# Shaping a nanobody against an ACT domain-containing protein

The starting design is a nanobody (VHH) that sits against a helix and the adjoining loop of an ACT domain-containing protein from Pseudomonadota.

Starting nanobody: DVQLQESGGGLVQAGGSLRLSCAASGSIASAVAVGWWRQAPGKEREFVARILKSGEISLADSVKGRFTISIDSAENTLALQMNRLKPEDTAVYYCFAELDARYWGQGTQVTVSS

Target, possibly a single domain of the protein: MTIGETDLATLLRTLDPVLDGNEWVFVRVGDSEVPKYMPYALASFREPEGMTLVMPRIKATEIEHSSAPMARITLRVHSSLEAVGLTAAVSRVLANDGISANMIAAYYHDHVFVPQALADRAMNCLRGLSRAGNSFDPRAC

The two are predicted to dock like this:
């Protein structure tokens, strides 16, 4: 039995994008610093260059290797990890408006990170995508 | 753009004191954080101290008890009082301000002789 929704049209109609109130950053920390910052991390990913953490900007003011601030948009629809097309549709509508997007697919929800300055435009694109459901036009955002 | 200018660096004997100052072209009171970083020769830049907009202060373990960070809102300046200086404090000290982006000063050299 599939956990979460797999039908693309239904996923788009029920996308329910919600903008988080915090500013977020992607940071790189060394192994000795991981215990200090892991409690604040929304997500972590180990790379050869160090540990990537996704964390609130205000908790990262002591970290040198930090991205520009990003907005987090949670897609509240429960998408299946086996669903096809959702990431592509979301990424395409944002790319068509020139918005850089980084996505984390968690167990229940996808989370989209965009430049903080473009948060409102990204939300408009995603709300437009959701309204369009079955007739999505990637150039309409 | 915010511009930051450090002053107060120089040569001092171990055990001595220096006071660094950072003048800003924009209001530092509205920044998410303001502070100091330093870079010793051949090393990566390291955190020294910062003040959050809330007033919360953080210092690196290596400088706790010796360094004090403060803001003069009337002069729109950030200060770093450095006491009981050690040779390992030798570095270029950079003022930073975190607003819409991170802004850095040009740096001021601090040299602590044995």

All structures and binding effects here are computed predictions, not experimental measurements. Residues are numbered sequentially along each chain, not by an antibody scheme.

On the target's helix, Arg57 meets Val32 of CDR1, forms a salt bridge with Glu98 of CDR3 and hydrogen-bonds to the backbone of the nanobody's Leu99. Ala33 of CDR1 rests on target Thr61, and Leu52 of CDR2 lies across target Ile58 and Thr61. Also in CDR2, Arg50 hydrogen-bonds to target Thr61 and pairs with target Glu62, which accepts a hydrogen bond from the nanobody's Ser58.

Arg102 of CDR3 hydrogen-bonds to the target backbone at Ala60, Ile63 and Glu64. From the framework, Trp37 covers target Glu62, Ile63 and Glu64, Phe47 leans on Glu62, and Glu44 lies near the similarly charged Glu64.

Each trial makes substitutions in the template, the best nanobody so far, and is judged against it.

## 1. Val32Gln/Leu52Gln

Does Val32Gln/Leu52Gln make the nanobody a weaker binder? Yes, it is predicted to be far weaker. In the template, Val32 touches target Arg57 and Leu52 covers target Ile58 and Thr61, but the variant has no reliable placement. Polar amides probably suit this patch less well than hydrocarbon side chains, though neither substitution can be blamed alone.

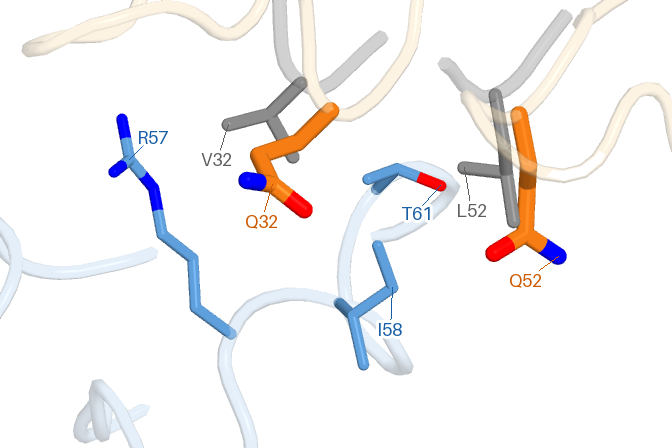
Val32Gln/Leu52Gln beside target Arg57, Ile58 and Thr61, with old side chains in gray, new ones in orange and target residues in blue. The close-ups each come from a single predicted structure, whose polar contacts are dashed; some don't hold up in repeat predictions, and the text doesn't count them.

## 2. Ser58Lys/Glu98Asp

What is the likely effect of Ser58Lys/Glu98Asp? Likely no real change in predicted binding, so the template stays. Lys58 replaces a hydrogen bond to target Glu62 with packing and a salt bridge, but brings its positive charge near target Lys36. Asp98 only grazes target Arg57, while the nanobody's Arg50 loses its bridge to Glu62 and its Arg102 releases target Ala60. Gains and losses may cancel.

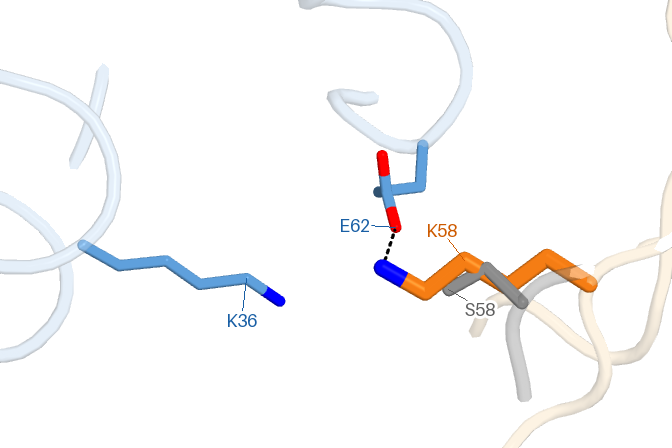
Ser58Lys with target Lys36 and Glu62.

## 3. Leu52Val/Asp100Asn

Does Leu52Val/Asp100Asn sacrifice binding strength? Yes, predicted strength falls, and the variant's position on the target is uncertain. Asp100 only brushes target Arg57 and Pro69, whereas Leu52 rests on target Ile58 and Thr61. Valine may be too short to reach them, although the lost charge at position 100 could also matter.

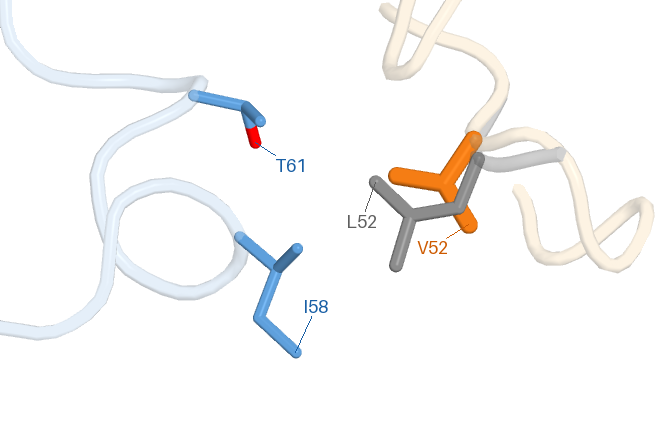
Leu52Val with target Ile58 and Thr61.

## 4. Arg50Ala

Does Arg50Ala weaken binding? Yes, modelled binding is much weaker, and no dependable complex emerges. Alanine can supply neither arginine's hydrogen bond to target Thr61 nor its salt bridge with target Glu62. This single substitution suggests that a long, positive hydrogen-bond donor is valuable opposite the acidic loop.

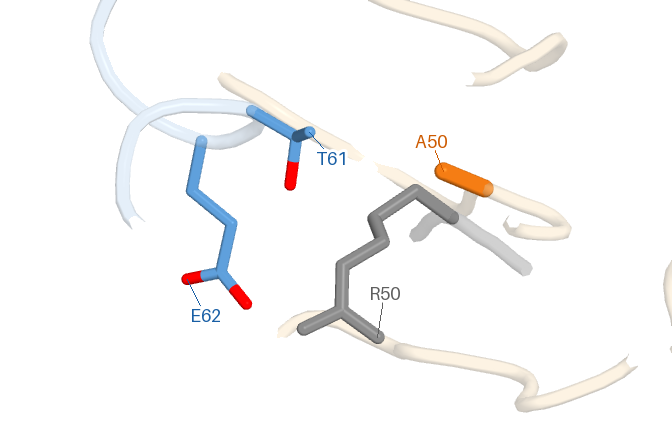
Arg50Ala with target Thr61 and Glu62.

## 5. Ser58Tyr/Leu99Ser

What is Ser58Tyr/Leu99Ser likely to do? A loss in binding is predicted. Tyr58 gives up serine's hydrogen bond to target Glu62, lying against that residue and bonding to target Lys36 instead. Ser99 keeps the backbone bond to target Arg57, and the nanobody's Arg102 gains one to the backbone of target Thr61. These contacts do not readily explain the loss.

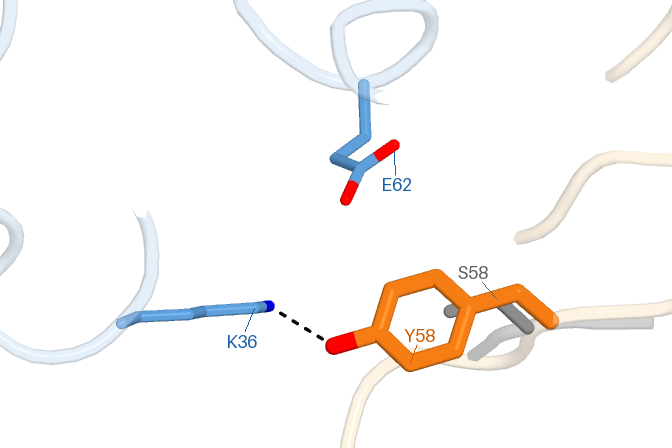
Ser58Tyr with target Lys36 and Glu62.

## 6. Glu98Gln

Does Glu98Gln cost binding strength? Yes, the computed cost is large. Glu98 lies against target Arg57 and forms a salt bridge with it, while the variant cannot be placed with confidence. Glutamine has nearly the same shape but no charge, which points to the charge pair as an anchor.

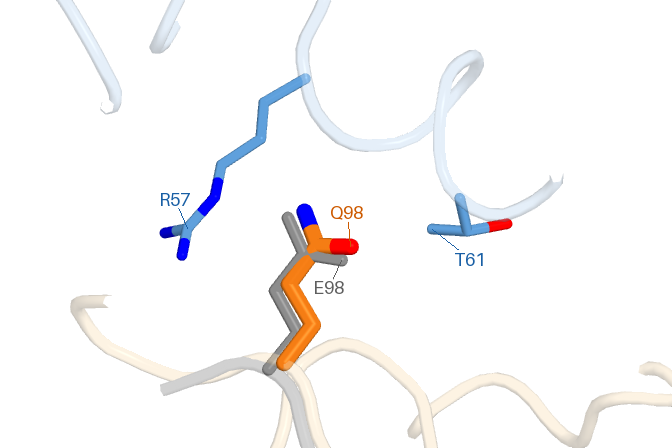
Glu98Gln with target Arg57 and Thr61.

## 7. Leu99Trp

Does Leu99Trp make the nanobody a weaker binder? No, predicted binding is essentially unchanged, and the template keeps leucine. Both residues hydrogen-bond to target Arg57 through their backbone, which probably explains why a much larger side chain makes so little difference.

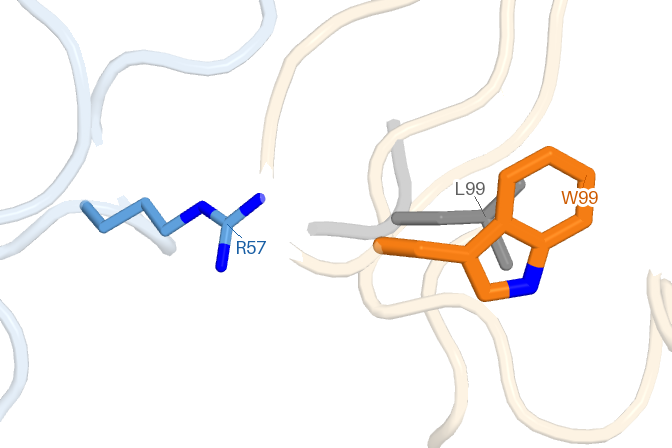
Leu99Trp with target Arg57.

## 8. Glu98Asn/Arg102Met

What is the likely effect of Glu98Asn/Arg102Met? A large loss in binding is expected, with no trustworthy bound arrangement. Asparagine lacks the charge that pairs Glu98 with target Arg57, and methionine cannot donate Arg102's hydrogen bonds to the target backbone at Ala60, Ile63 and Glu64. Either substitution, or both, could be responsible.

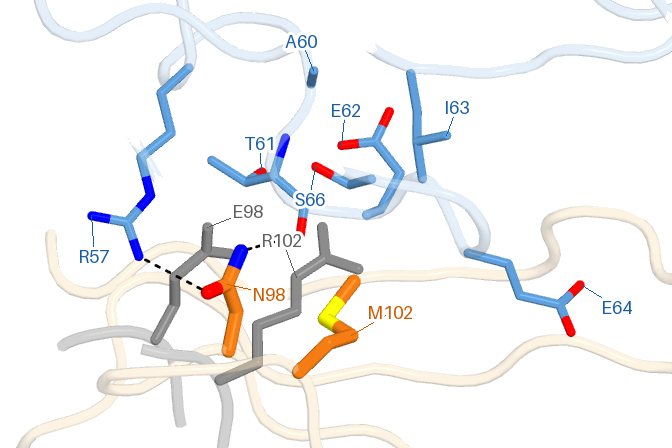
Glu98Asn/Arg102Met with target Arg57, Ala60 through Glu64, and Ser66.

## 9. Leu52Met/Leu99Thr

Does Leu52Met/Leu99Thr sacrifice binding strength? Yes, modelled strength drops, and the variant finds no convincing position. Threonine could in principle keep Leu99's backbone bond to target Arg57, though its branching may strain CDR3. Flexible methionine may also fit target Ile58 and Thr61 less well than leucine. The trial does not separate these possibilities.

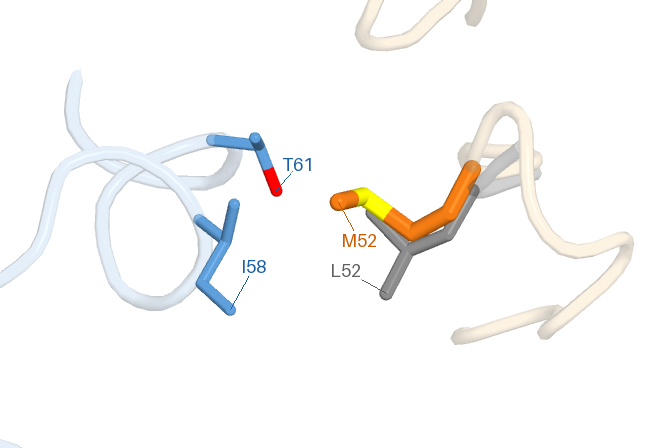
Leu52Met with target Ile58 and Thr61.

## 10. Glu98Asp

Does Glu98Asp weaken binding? No, it is predicted to strengthen it, and the variant becomes the template. Aspartate gives up glutamate's packing against target Arg57 but keeps the salt bridge, and framework Arg45 now rests on target Glu64. The shorter acid may let the nanobody seat more favorably. In hindsight, Ser58Lys seems to offset this benefit in trial 2.

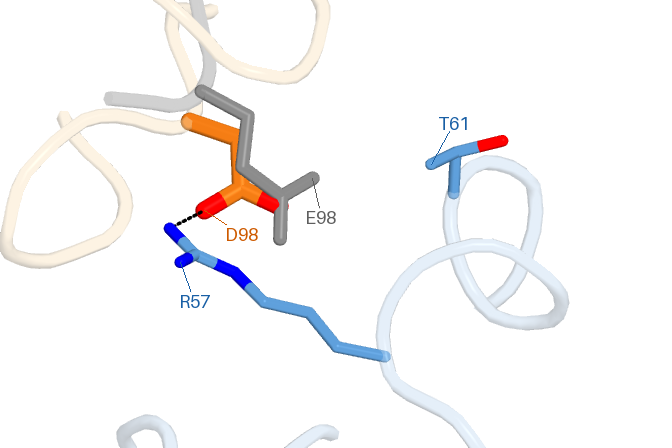
Glu98Asp with target Arg57 and Thr61.

## 11. Val32Phe/Asp98Asn

What is Val32Phe/Asp98Asn likely to do? The prediction is a large loss in binding. Phe32 extends valine's contact with target Arg57 to target Ile58, but Asn98 reduces the salt bridge with Arg57 to a hydrogen bond. Framework Glu44 also comes near the negative charge of target Glu64. Given trial 6, neutralizing position 98 is the likelier cause.

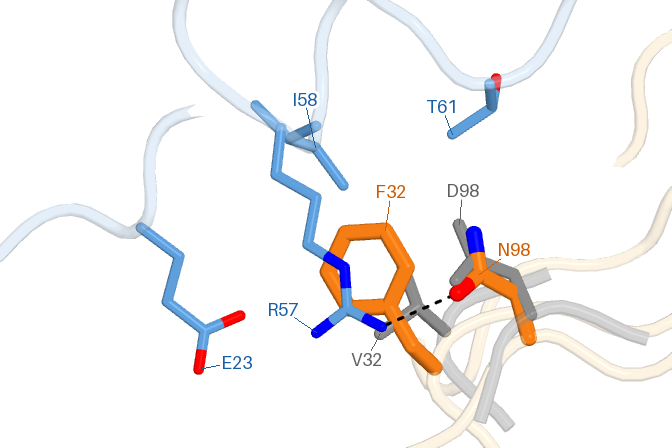
Val32Phe/Asp98Asn with target Glu23, Arg57, Ile58 and Thr61.

## 12. Val32Trp/Phe96Leu

Does Val32Trp/Phe96Leu cost binding strength? No, predicted strength improves, and both substitutions enter the template. Where valine reaches only target Arg57, Trp32 spreads over Arg57, Ile58 and Thr61. Phe96 hardly meets Thr61, and Leu96 makes no lasting target contact.

The nanobody's Ala33 and Leu52 lose contact with target Thr61, and its Arg50 loses the bridge to target Glu62. The broad indole ring plausibly more than compensates, although Leu96 may contribute indirectly.

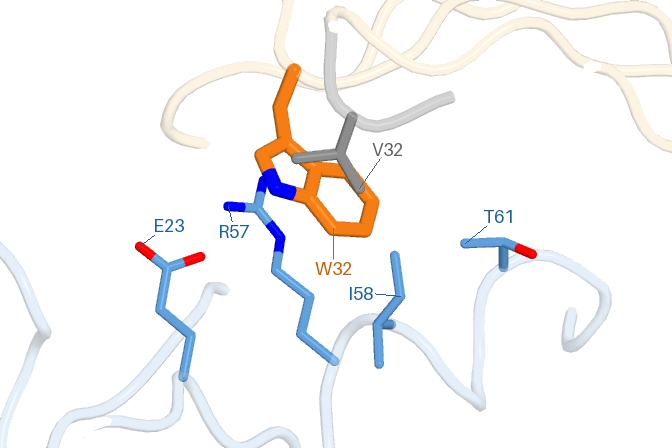
Val32Trp with target Glu23, Arg57, Ile58 and Thr61.

## 13. Leu99Tyr/Ala101Gly

Does Leu99Tyr/Ala101Gly make the nanobody a weaker binder? No, it is modelled as a stronger one and becomes the template. Tyr99 keeps the backbone bond to target Arg57. Ala101 has no consistent contact, and Gly101 merely skims target Arg57, Ala68 and Pro69. The contacts leave the gain unexplained, though glycine might let CDR3 adopt a better-fitting shape.

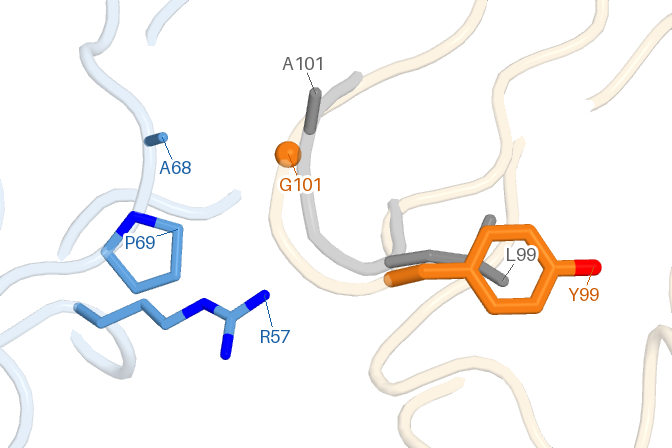
Leu99Tyr/Ala101Gly with target Arg57, Ala68 and Pro69.

## 14. Leu52Tyr/Arg102Asn

What is the likely effect of Leu52Tyr/Arg102Asn? Likely a steep loss in predicted binding, with no reliable placement. Tyrosine may be too bulky where Leu52 meets target Ile58. Asparagine, short and neutral, probably cannot reproduce Arg102's bonds to the target backbone at Ala60, Ile63 and Glu64. Each substitution's share is unknown.

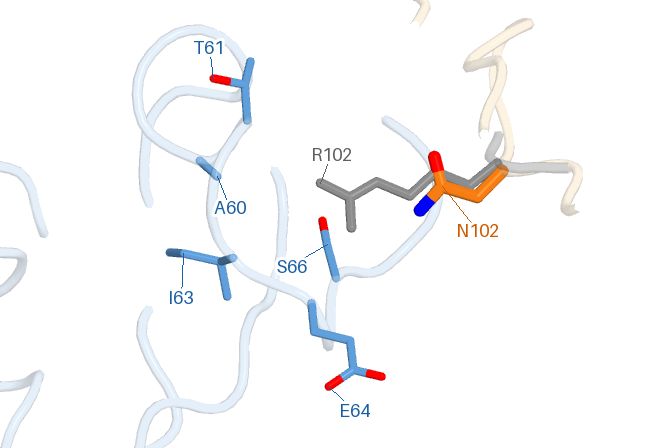
Arg102Asn, with the variant overlaid on the template's pose, beside target Ala60, Thr61, Ile63, Glu64 and Ser66.

## 15. Asp98Trp/Arg102Asn

Does Asp98Trp/Arg102Asn sacrifice binding strength? Yes, computed strength falls sharply, and no credible complex emerges. The pair removes both the acid that meets target Arg57 and the arginine that holds the target loop's backbone. CDR3 is probably left without a side-chain anchor.

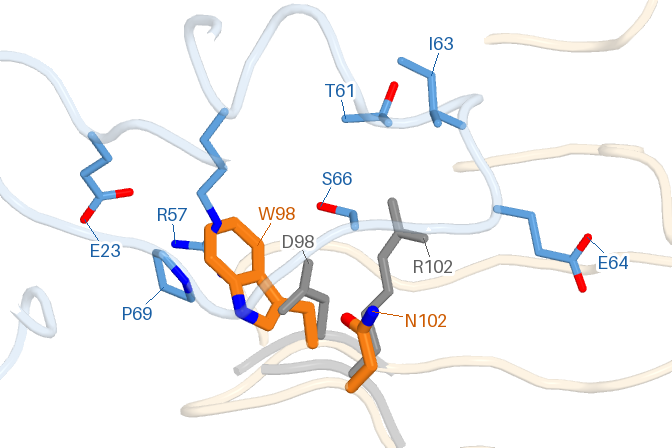
Asp98Trp/Arg102Asn, overlaid on the template's pose, beside target Glu23, Arg57, Thr61, Ile63, Glu64, Ser66 and Pro69.

## 16. Ser58Gly/Asp98Asn

Does Ser58Gly/Asp98Asn weaken binding? Yes, it is expected to weaken it greatly. Ser58's hydrogen bond to target Glu62 and Asp98's salt bridge with target Arg57 both fade to glancing contacts. The nanobody's Arg50 regains its bridge to Glu62 but no longer rests on target Thr61, and its Leu52 leaves target Ile58. The missing charge at position 98 is again a likely cause, though glycine may add to the loss.

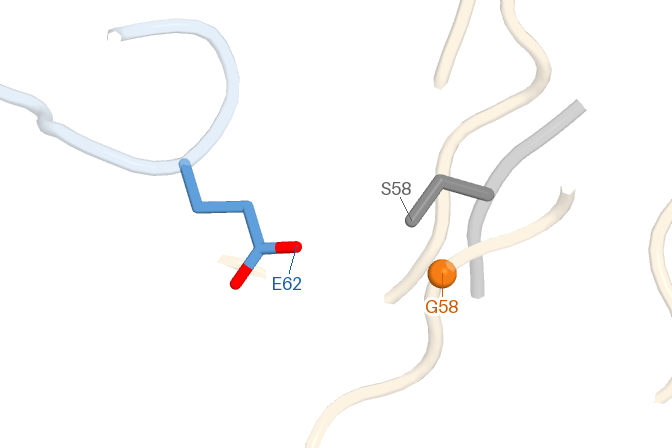
Ser58Gly with target Glu62.

## 17. Trp32Ser

What is Trp32Ser likely to do? A large loss in binding is predicted. Serine hydrogen-bonds to target Arg57 but gives up tryptophan's coverage of Arg57, Ile58 and Thr61. The nanobody's Arg50 and Leu52 also lose their packing against target Thr61 and Ile58, respectively. A small polar group apparently cannot replace the broad ring, which may also steady neighboring contacts.

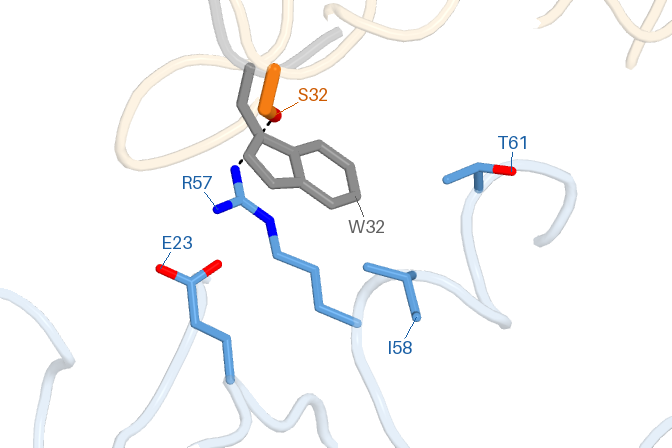
Trp32Ser with target Glu23, Arg57, Ile58 and Thr61.

## The resulting design

The best design is the template from trial 13. It carries Val32Trp/Phe96Leu/Glu98Asp/Leu99Tyr/Ala101Gly and is predicted to bind far better than the starting nanobody, with a confidently modelled interface.

Final nanobody: DVQLQESGGGLVQAGGSLRLSCAASGSIASAWAVGWWRQAPGKEREFVARILKSGEISLADSVKGRFTISIDSAENTLALQMNRLKPEDTAVYYCLADYDGRYWGQGTQVTVSS

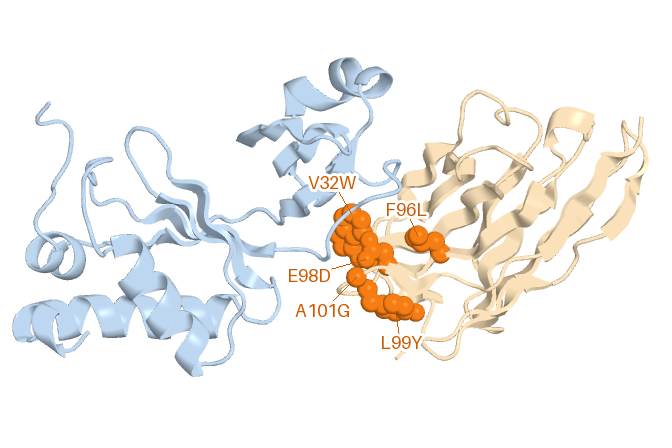
The whole final complex, with the target in pale blue, the nanobody in pale orange and side chains that differ from the start as orange spheres.

## What this target wants from a binder

At the target's helix, the predictions favor a negative charge at nanobody position 98 to pair with Arg57, with aspartate preferred over glutamate. They also favor a broad side chain at position 32 to cover target Arg57, Ile58 and Thr61. Tryptophan far outperforms serine there, although its advantage over valine is seen only alongside Phe96Leu.

At the target's acidic loop, they favor positive charges and hydrogen-bond donors. In the final nanobody, Arg50 holds target Thr61, Ser58 bonds to target Glu62, Arg45 forms a salt bridge with target Glu64, and Arg102 grips the loop's backbone. Framework Trp37 and Phe47 add aromatic packing, though they, like Arg45, are never varied. Position 99 makes its contact through the backbone and accepts large aromatics, with tyrosine favored in combination with Gly101.

The predictions argue most clearly against neutralizing position 98, trimming Arg50 to alanine or shrinking Trp32 to serine. Keeping Leu52 and Arg102 also looks prudent: every variant that replaces either fares worse, although each carries another substitution as well.